# Substitutions in a nanobody against a Bacteroides BACON domain-containing protein

The target is a BACON domain-containing protein from Bacteroides.

Target sequence: MTYLKYILLTLITCLALSSCSNEDESVNYKPEPSPFSVKVNENTTVGAAATQITATITAGTDGWWIDVPTGSWCGFNAAVTSYTIYGSGNKTITIYIAANKTGESRTQTVTFHPTFGLAPVTVTIIQGA

Starting nanobody, numbered sequentially along the chain: QVQLQESGGGLVQPGGSLRLSCTASESISSIKLVGWYRQISGKERELVARIYIKDGRTDYSDSVKGRFTITRDNTKNTVYLQMNSLKRGDTAVYYCNALFFVGRLPATIWGQGTQVTVSS

In silico complex, binder last:
Amino acid sequence: MTYLKYILLTLITCLALSSCSNEDESVNYKPEPSPFSVKVNENTTVGAAATQITATITAGTDGWWIDVPTGSWCGFNAAVTSYTIYGSGNKTITIYIAANKTGESRTQTVTFHPTFGLAPVTVTIIQGA
Amino acid sequence: QVQLQESGGGLVQPGGSLRLSCTASESISSIKLVGWYRQISGKERELVARIYIKDGRTDYSDSVKGRFTITRDNTKNTVYLQMNSLKRGDTAVYYCNALFFVGRLPATIWGQGTQVTVSS
């Protein structure tokens, strides 16, 4: 394919023009997105004890990443010290929930980020006292 | 290939300040998330601060809130960690990490690390 030639010319031209112009939009990086959905497999309202829930991501062949705020009581490892994971395609992931020792109900959003400009999906977890 | 270069580590007295830099070899606009991690000797790496490249949101671990600030300069493909009011417990190797996509697939990359030592 001749795209390598065009990429090299585009890079040289972009350096001469004060900003990376229309060539900054890599020709091969604007594909049609796969549909993106998230299904939570358990109740998102949970009791005070440490527990876990799972969510199934449907993304075709597309990549995604998932996050909670740093230091959250929800996370992506059993110690609840992993606040970001990533992957691609269809996958079931585990959200680990630390025991609630605050004495009050608490709420955390988990954000699932697709790629290619699709809107994020949020899941809200409520943990009782 | 995206590469990350950290700099700005060093020796500082308690209460002092340092600014770390993490420079990407390619446009930072292709990166989704940049995080600063640290590894205290004998412990696992832990997330300290991160910045979401699309909207500029930041968050911090409890141990550094109010003392550390993560910022971004898109014109230099660089993310900074301003560390103020440093404590002996902040002594660690600091790494930056970037989450980005190659086409449809996610990837991460780590910098080589920069040592921060807080001692009197």

All structures and binding changes are computed rather than measured, and reflect how a model judges each variant's predicted interface.

## F101L

F101L, in CDR3, makes a much poorer predicted binder than the starting design. The nanobody's Phe101 rests against target Gly63, Trp64, Trp65 and Thr115, and with leucine the complex cannot be modelled reliably. The smaller side chain may cover too little of this patch.

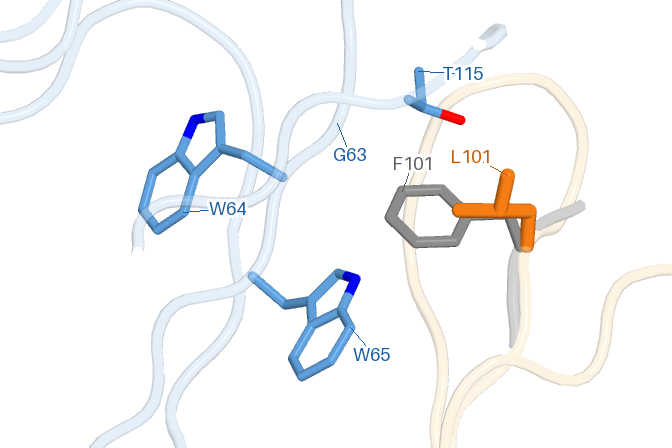
F101L overlaid on the earlier pose, with the old side chain gray, the new one orange, and target Gly63, Trp64, Trp65 and Thr115 blue. In every panel, a dashed line is a polar contact in that particular model; the discussion ignores those that don't recur across predictions.

## Y52K

The CDR2 substitution Y52K is predicted to be very harmful. Tyr52 lies against target Trp65 and Asp67 and hydrogen bonds to the latter. Lysine could in principle pair with the aspartate, yet no dependable pose emerges, suggesting that a charge cannot replace the ring's packing.

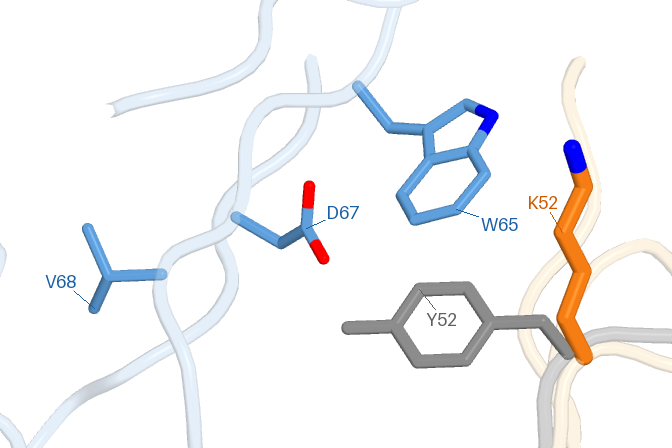
Y52K overlaid on the earlier pose, beside target Trp65, Asp67 and Val68.

## Y52F

Y52F gives a better predicted binder and becomes the running best. Phenylalanine keeps the packing against target Trp65 and Asp67 while giving up the hydrogen bond, and elsewhere the nanobody's Arg104 loses contact with target Pro31. The hydroxyl appears dispensable, although these losses do not explain the gain.

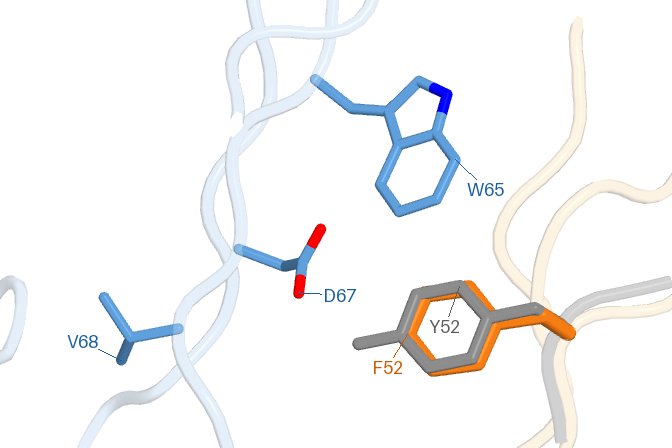
Y52F beside target Trp65, Asp67 and Val68.

## R50Y

With R50Y in CDR2, the nanobody is a far poorer predicted binder. Arg50 forms a salt bridge with target Asp67 and hydrogen bonds to Thr70, Thr84 and the backbone of Val68 and Tyr83. The variant has no reliable placement, plausibly because tyrosine cannot reproduce arginine's spread of hydrogen bond donors.

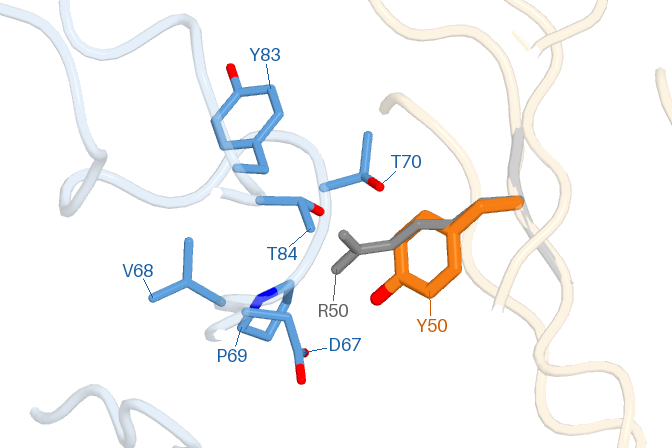
R50Y overlaid on the earlier pose, among target Asp67, Val68, Thr70, Tyr83 and Thr84.

## T108E

T108E, in CDR3, is predicted to be helpful and joins Y52F in the running best. Like threonine, glutamate touches target Tyr86 and hydrogen bonds to it, while the nanobody's Arg104 gains a hydrogen bond to target Thr61. A carboxylate may be a better partner for the tyrosine hydroxyl.

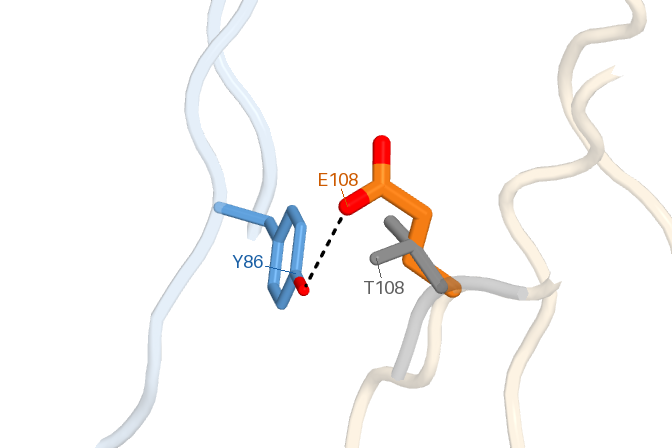
T108E next to target Tyr86.

## K32W+F101H+R104S

Together, K32W+F101H+R104S are predicted to be very harmful. In the running best, Lys32 of CDR1 and Phe101 both meet target Trp65. Arg104 of CDR3 contacts target Thr61 and Phe116, forms a salt bridge with Asp62 and bonds backbone to backbone with Gly63. The variant's binding mode is uncertain, and no single substitution can be blamed.

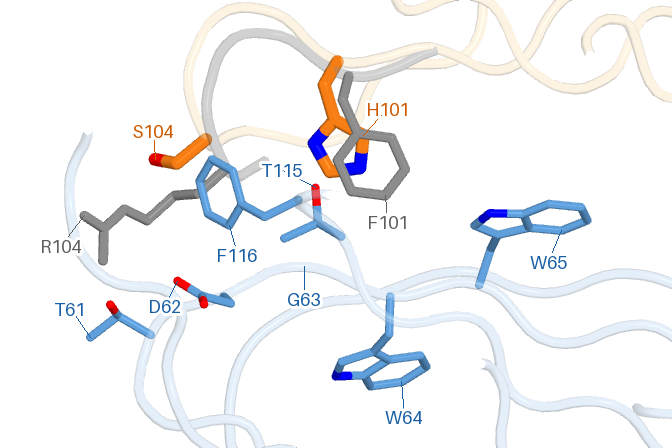
R104S and F101H overlaid on the earlier pose, near target Thr61, Asp62, Trp65 and Phe116.

## K32F

K32F yields a much poorer predicted binder. Phenylalanine touches target Trp65 as lysine does, but the nanobody shifts: its Arg57 gains a salt bridge with target Asp67, its Leu99 leaves Trp65, and its Arg104 loses the hydrogen bond to Thr61. With these neighbors, the ring seems to fit only at a cost to the surrounding interface.

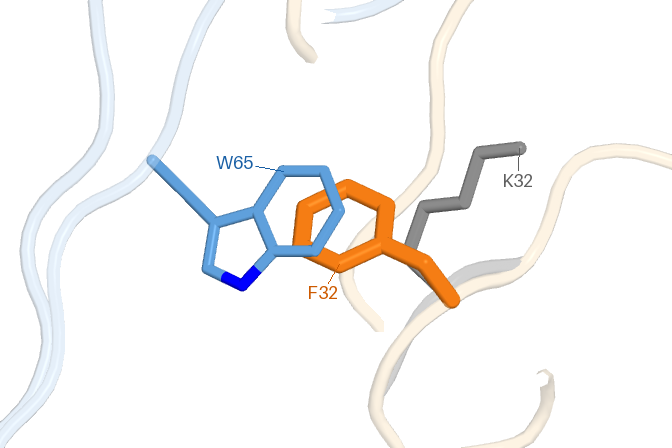
K32F at target Trp65, with the old binder overlaid on the new pose.

## R50M+D59H+R104Q

The variant R50M+D59H+R104Q is a poorer predicted binder, and it docks differently. Met50 touches target Gly63 in place of arginine's polar network. Position 59 in CDR2 trades target Thr70 for Tyr86, Gly87 and Ser88, hydrogen bonding to the serine, and Gln104 finds no lasting partner. The new contacts apparently fail to make up for the old.

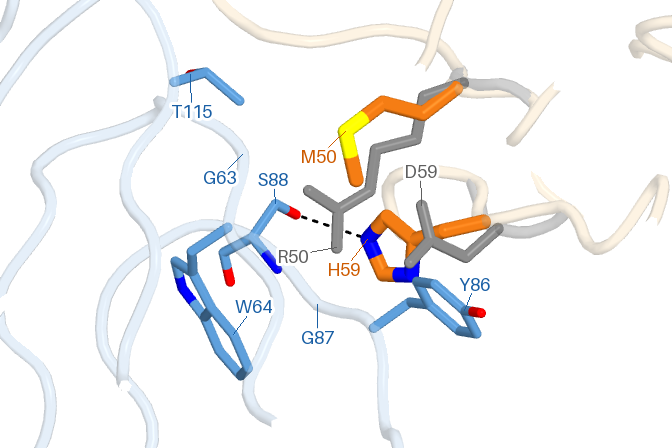
R50M and D59H near target Gly63, Tyr86, Gly87 and Ser88, with the old binder overlaid on the new pose.

## R50L

R50L is predicted to do great harm, leaving no trustworthy pose. Leucine's side chain can neither pair with target Asp67 nor hydrogen bond to the nearby threonines and backbone. As with tyrosine and methionine, the likely problem is the loss of arginine's long polar reach.

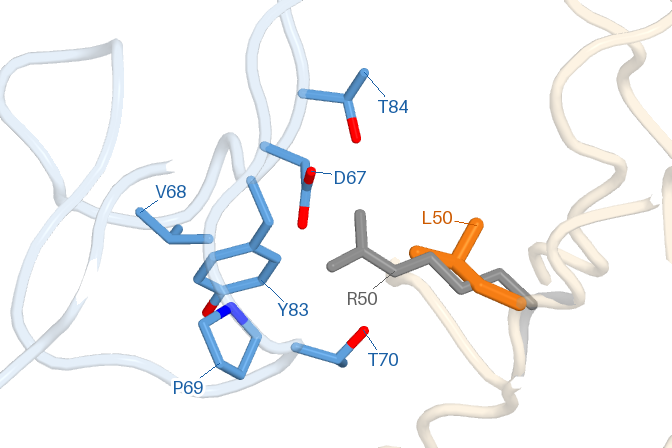
R50L overlaid on the earlier pose, among target Asp67, Val68, Thr70, Tyr83 and Thr84.

## I31F+F52R+E108N

Combining I31F+F52R+E108N produces a far poorer predicted binder that cannot be placed with confidence. Ile31 in CDR1 has no stable target contact to lose, whereas Phe52 lies against target Trp65 and Asp67, and Glu108 bonds to target Tyr86. Losing the ring at 52 is a plausible cause, but this variant does not isolate it.

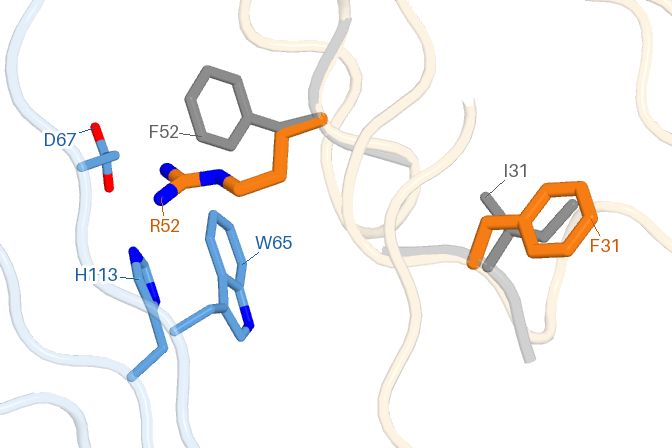
F52R and I31F overlaid on the earlier pose, with target Trp65, Asp67 and His113.

## F101R

The substitution F101R is predicted to be very harmful. It removes the ring that covers target Gly63, Trp64, Trp65 and Thr115, and no convincing complex results. As with leucine, the rest of this design seems unable to compensate for the lost packing.

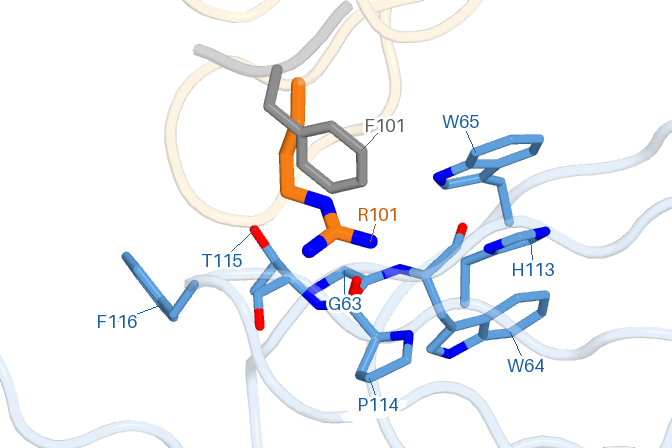
F101R overlaid on the earlier pose, by target Gly63, Trp64, Trp65, Thr115 and Phe116.

## I31F+K32F+F101R

I31F+K32F+F101R makes a much better predicted binder, and all three substitutions enter the running best. Phe32 now lies against target Thr115 as well as Trp65, while Arg101 sits against target Thr115 and Phe116, away from the tryptophans. Phe31, like isoleucine, makes no persistent contact. The nanobody's Arg104 loses its hydrogen bond to target Thr61 but gains bonds to the backbone of Glu32 and, through its own backbone, to Thr115. Its Pro106 gains contact with target Gly63.

K32F and F101R are each predicted to be very harmful alone, so their effects depend on context. One reading is that Phe32 takes over the aromatic role at target Trp65 as position 101 vacates it, and that removing Lys32 spares Arg101 a nearby positive charge. Any part played by Phe31 remains unresolved.

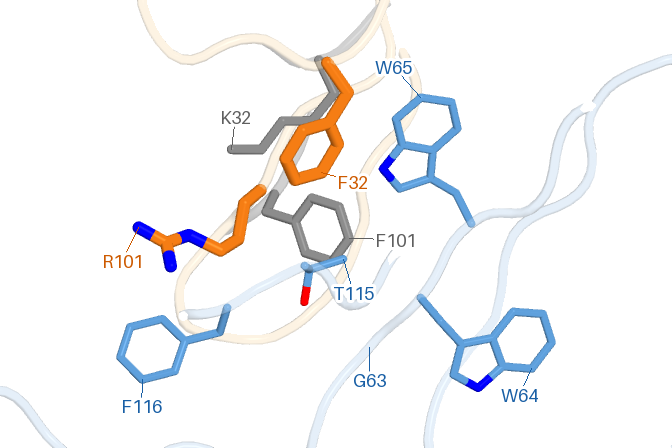
F101R and K32F with target Trp65, Thr115 and Phe116.

## F52R

Against the new running best, F52R is a far poorer predicted binder. The ring that meets target Trp65 and Asp67 is gone, and the pose becomes uncertain. This echoes Y52K: despite the nearby aspartate, the site appears to favor a flat, nonpolar surface over a positive charge.

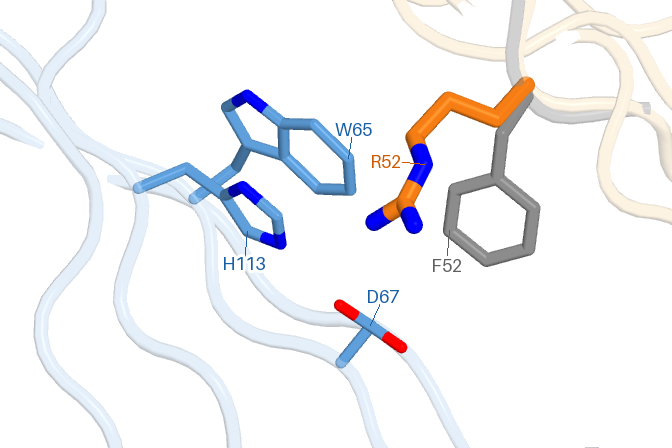
F52R overlaid on the earlier pose, beside target Trp65, Asp67 and His113.

## D59G

D59G is predicted to be severely harmful. Asp59 nestles against target Thr70 and hydrogen bonds to both its side chain and its backbone, whereas the glycine variant has no well-defined docking. Glycine removes the accepting carboxylate and may also loosen this end of CDR2.

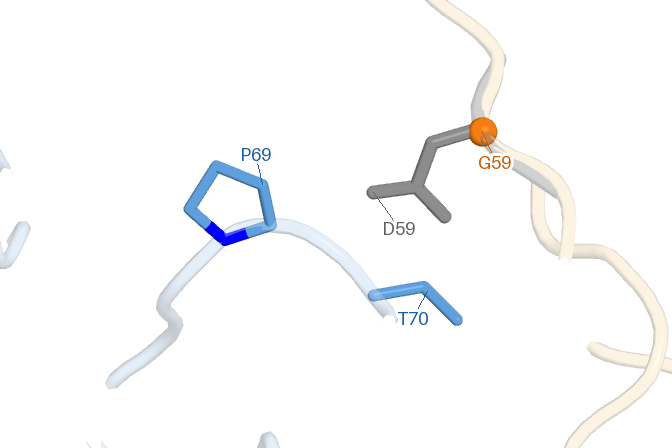
D59G overlaid on the earlier pose, next to target Pro69 and Thr70.

## S29F+F52L+K54G

A much poorer predicted binder results from S29F+F52L+K54G, again without a reliable pose. Neither Ser29 in CDR1 nor Lys54 in CDR2 holds a steady target contact, which points toward the loss of Phe52's ring against target Trp65. The other substitutions could also alter loop shape, so the cause stays open.

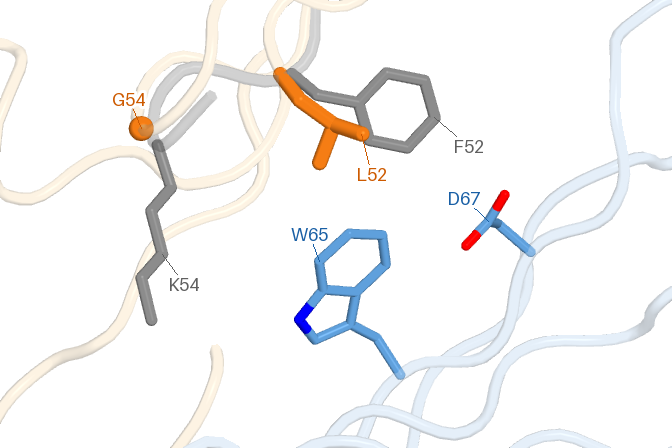
F52L and K54G overlaid on the earlier pose, with target Trp65 and Asp67.

## P106Y

In CDR3, P106Y is predicted to be highly harmful. Pro106 tucks among target Gly63, Tyr86, Gly87 and Thr115, and with tyrosine no credible arrangement is found. The larger ring may not fit so close to the target's backbone, and the loop may need proline's rigidity.

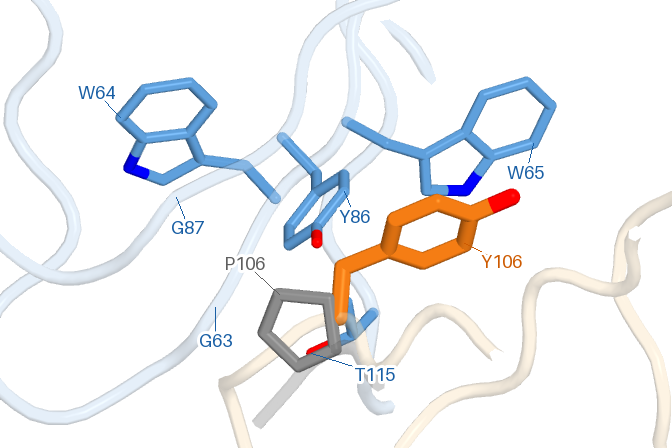
P106Y overlaid on the earlier pose, among target Gly63, Tyr86, Gly87 and Thr115.

## The resulting design

The best design overall carries I31F+K32F+Y52F+F101R+T108E. It is a much better predicted binder than the starting nanobody, and its interface is modelled with confidence.

Final sequence: QVQLQESGGGLVQPGGSLRLSCTASESISSFFLVGWYRQISGKERELVARIFIKDGRTDYSDSVKGRFTITRDNTKNTVYLQMNSLKRGDTAVYYCNALFRVGRLPAEIWGQGTQVTVSS

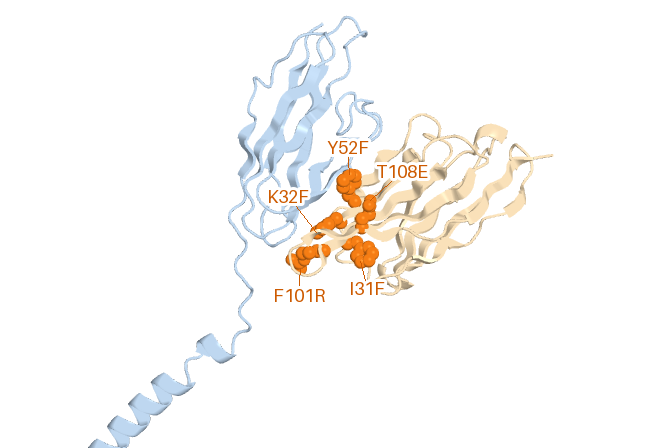
The whole final complex, with the target pale blue, the binder pale orange and the side chains that differ from the start as orange spheres.

## What this target wants from a binder

The predictions favor nonpolar cover around target Trp65, supplied by the nanobody's Phe32, Leu33, Phe52 and Leu99. At 52, phenylalanine fares best of the residues tried. Phe32 and Arg101 are favored as a set with Phe31, an arrangement that also covers target Thr115 and Phe116.

Around this core, the predictions favor specific polar side chains. The nanobody's Arg50 and Asp59 hydrogen bond in and around target Thr70, although Arg50's salt bridge with target Asp67 is absent from the final model. Glutamate at 108 suits target Tyr86, and a compact proline at 106 fits beside it. Arg104 pairs with target Asp62, but it is only replaced alongside other residues, so its own weight is uncertain.

The models argue against a positive charge at 52, a hydrophobic or aromatic residue at 50, glycine at 59, a bulky ring at 106, and the lone substitutions tried at 32 and 101. Where positions share a target residue, as these two initially share Trp65, substitutions predicted to be harmful separately can still be worth testing together.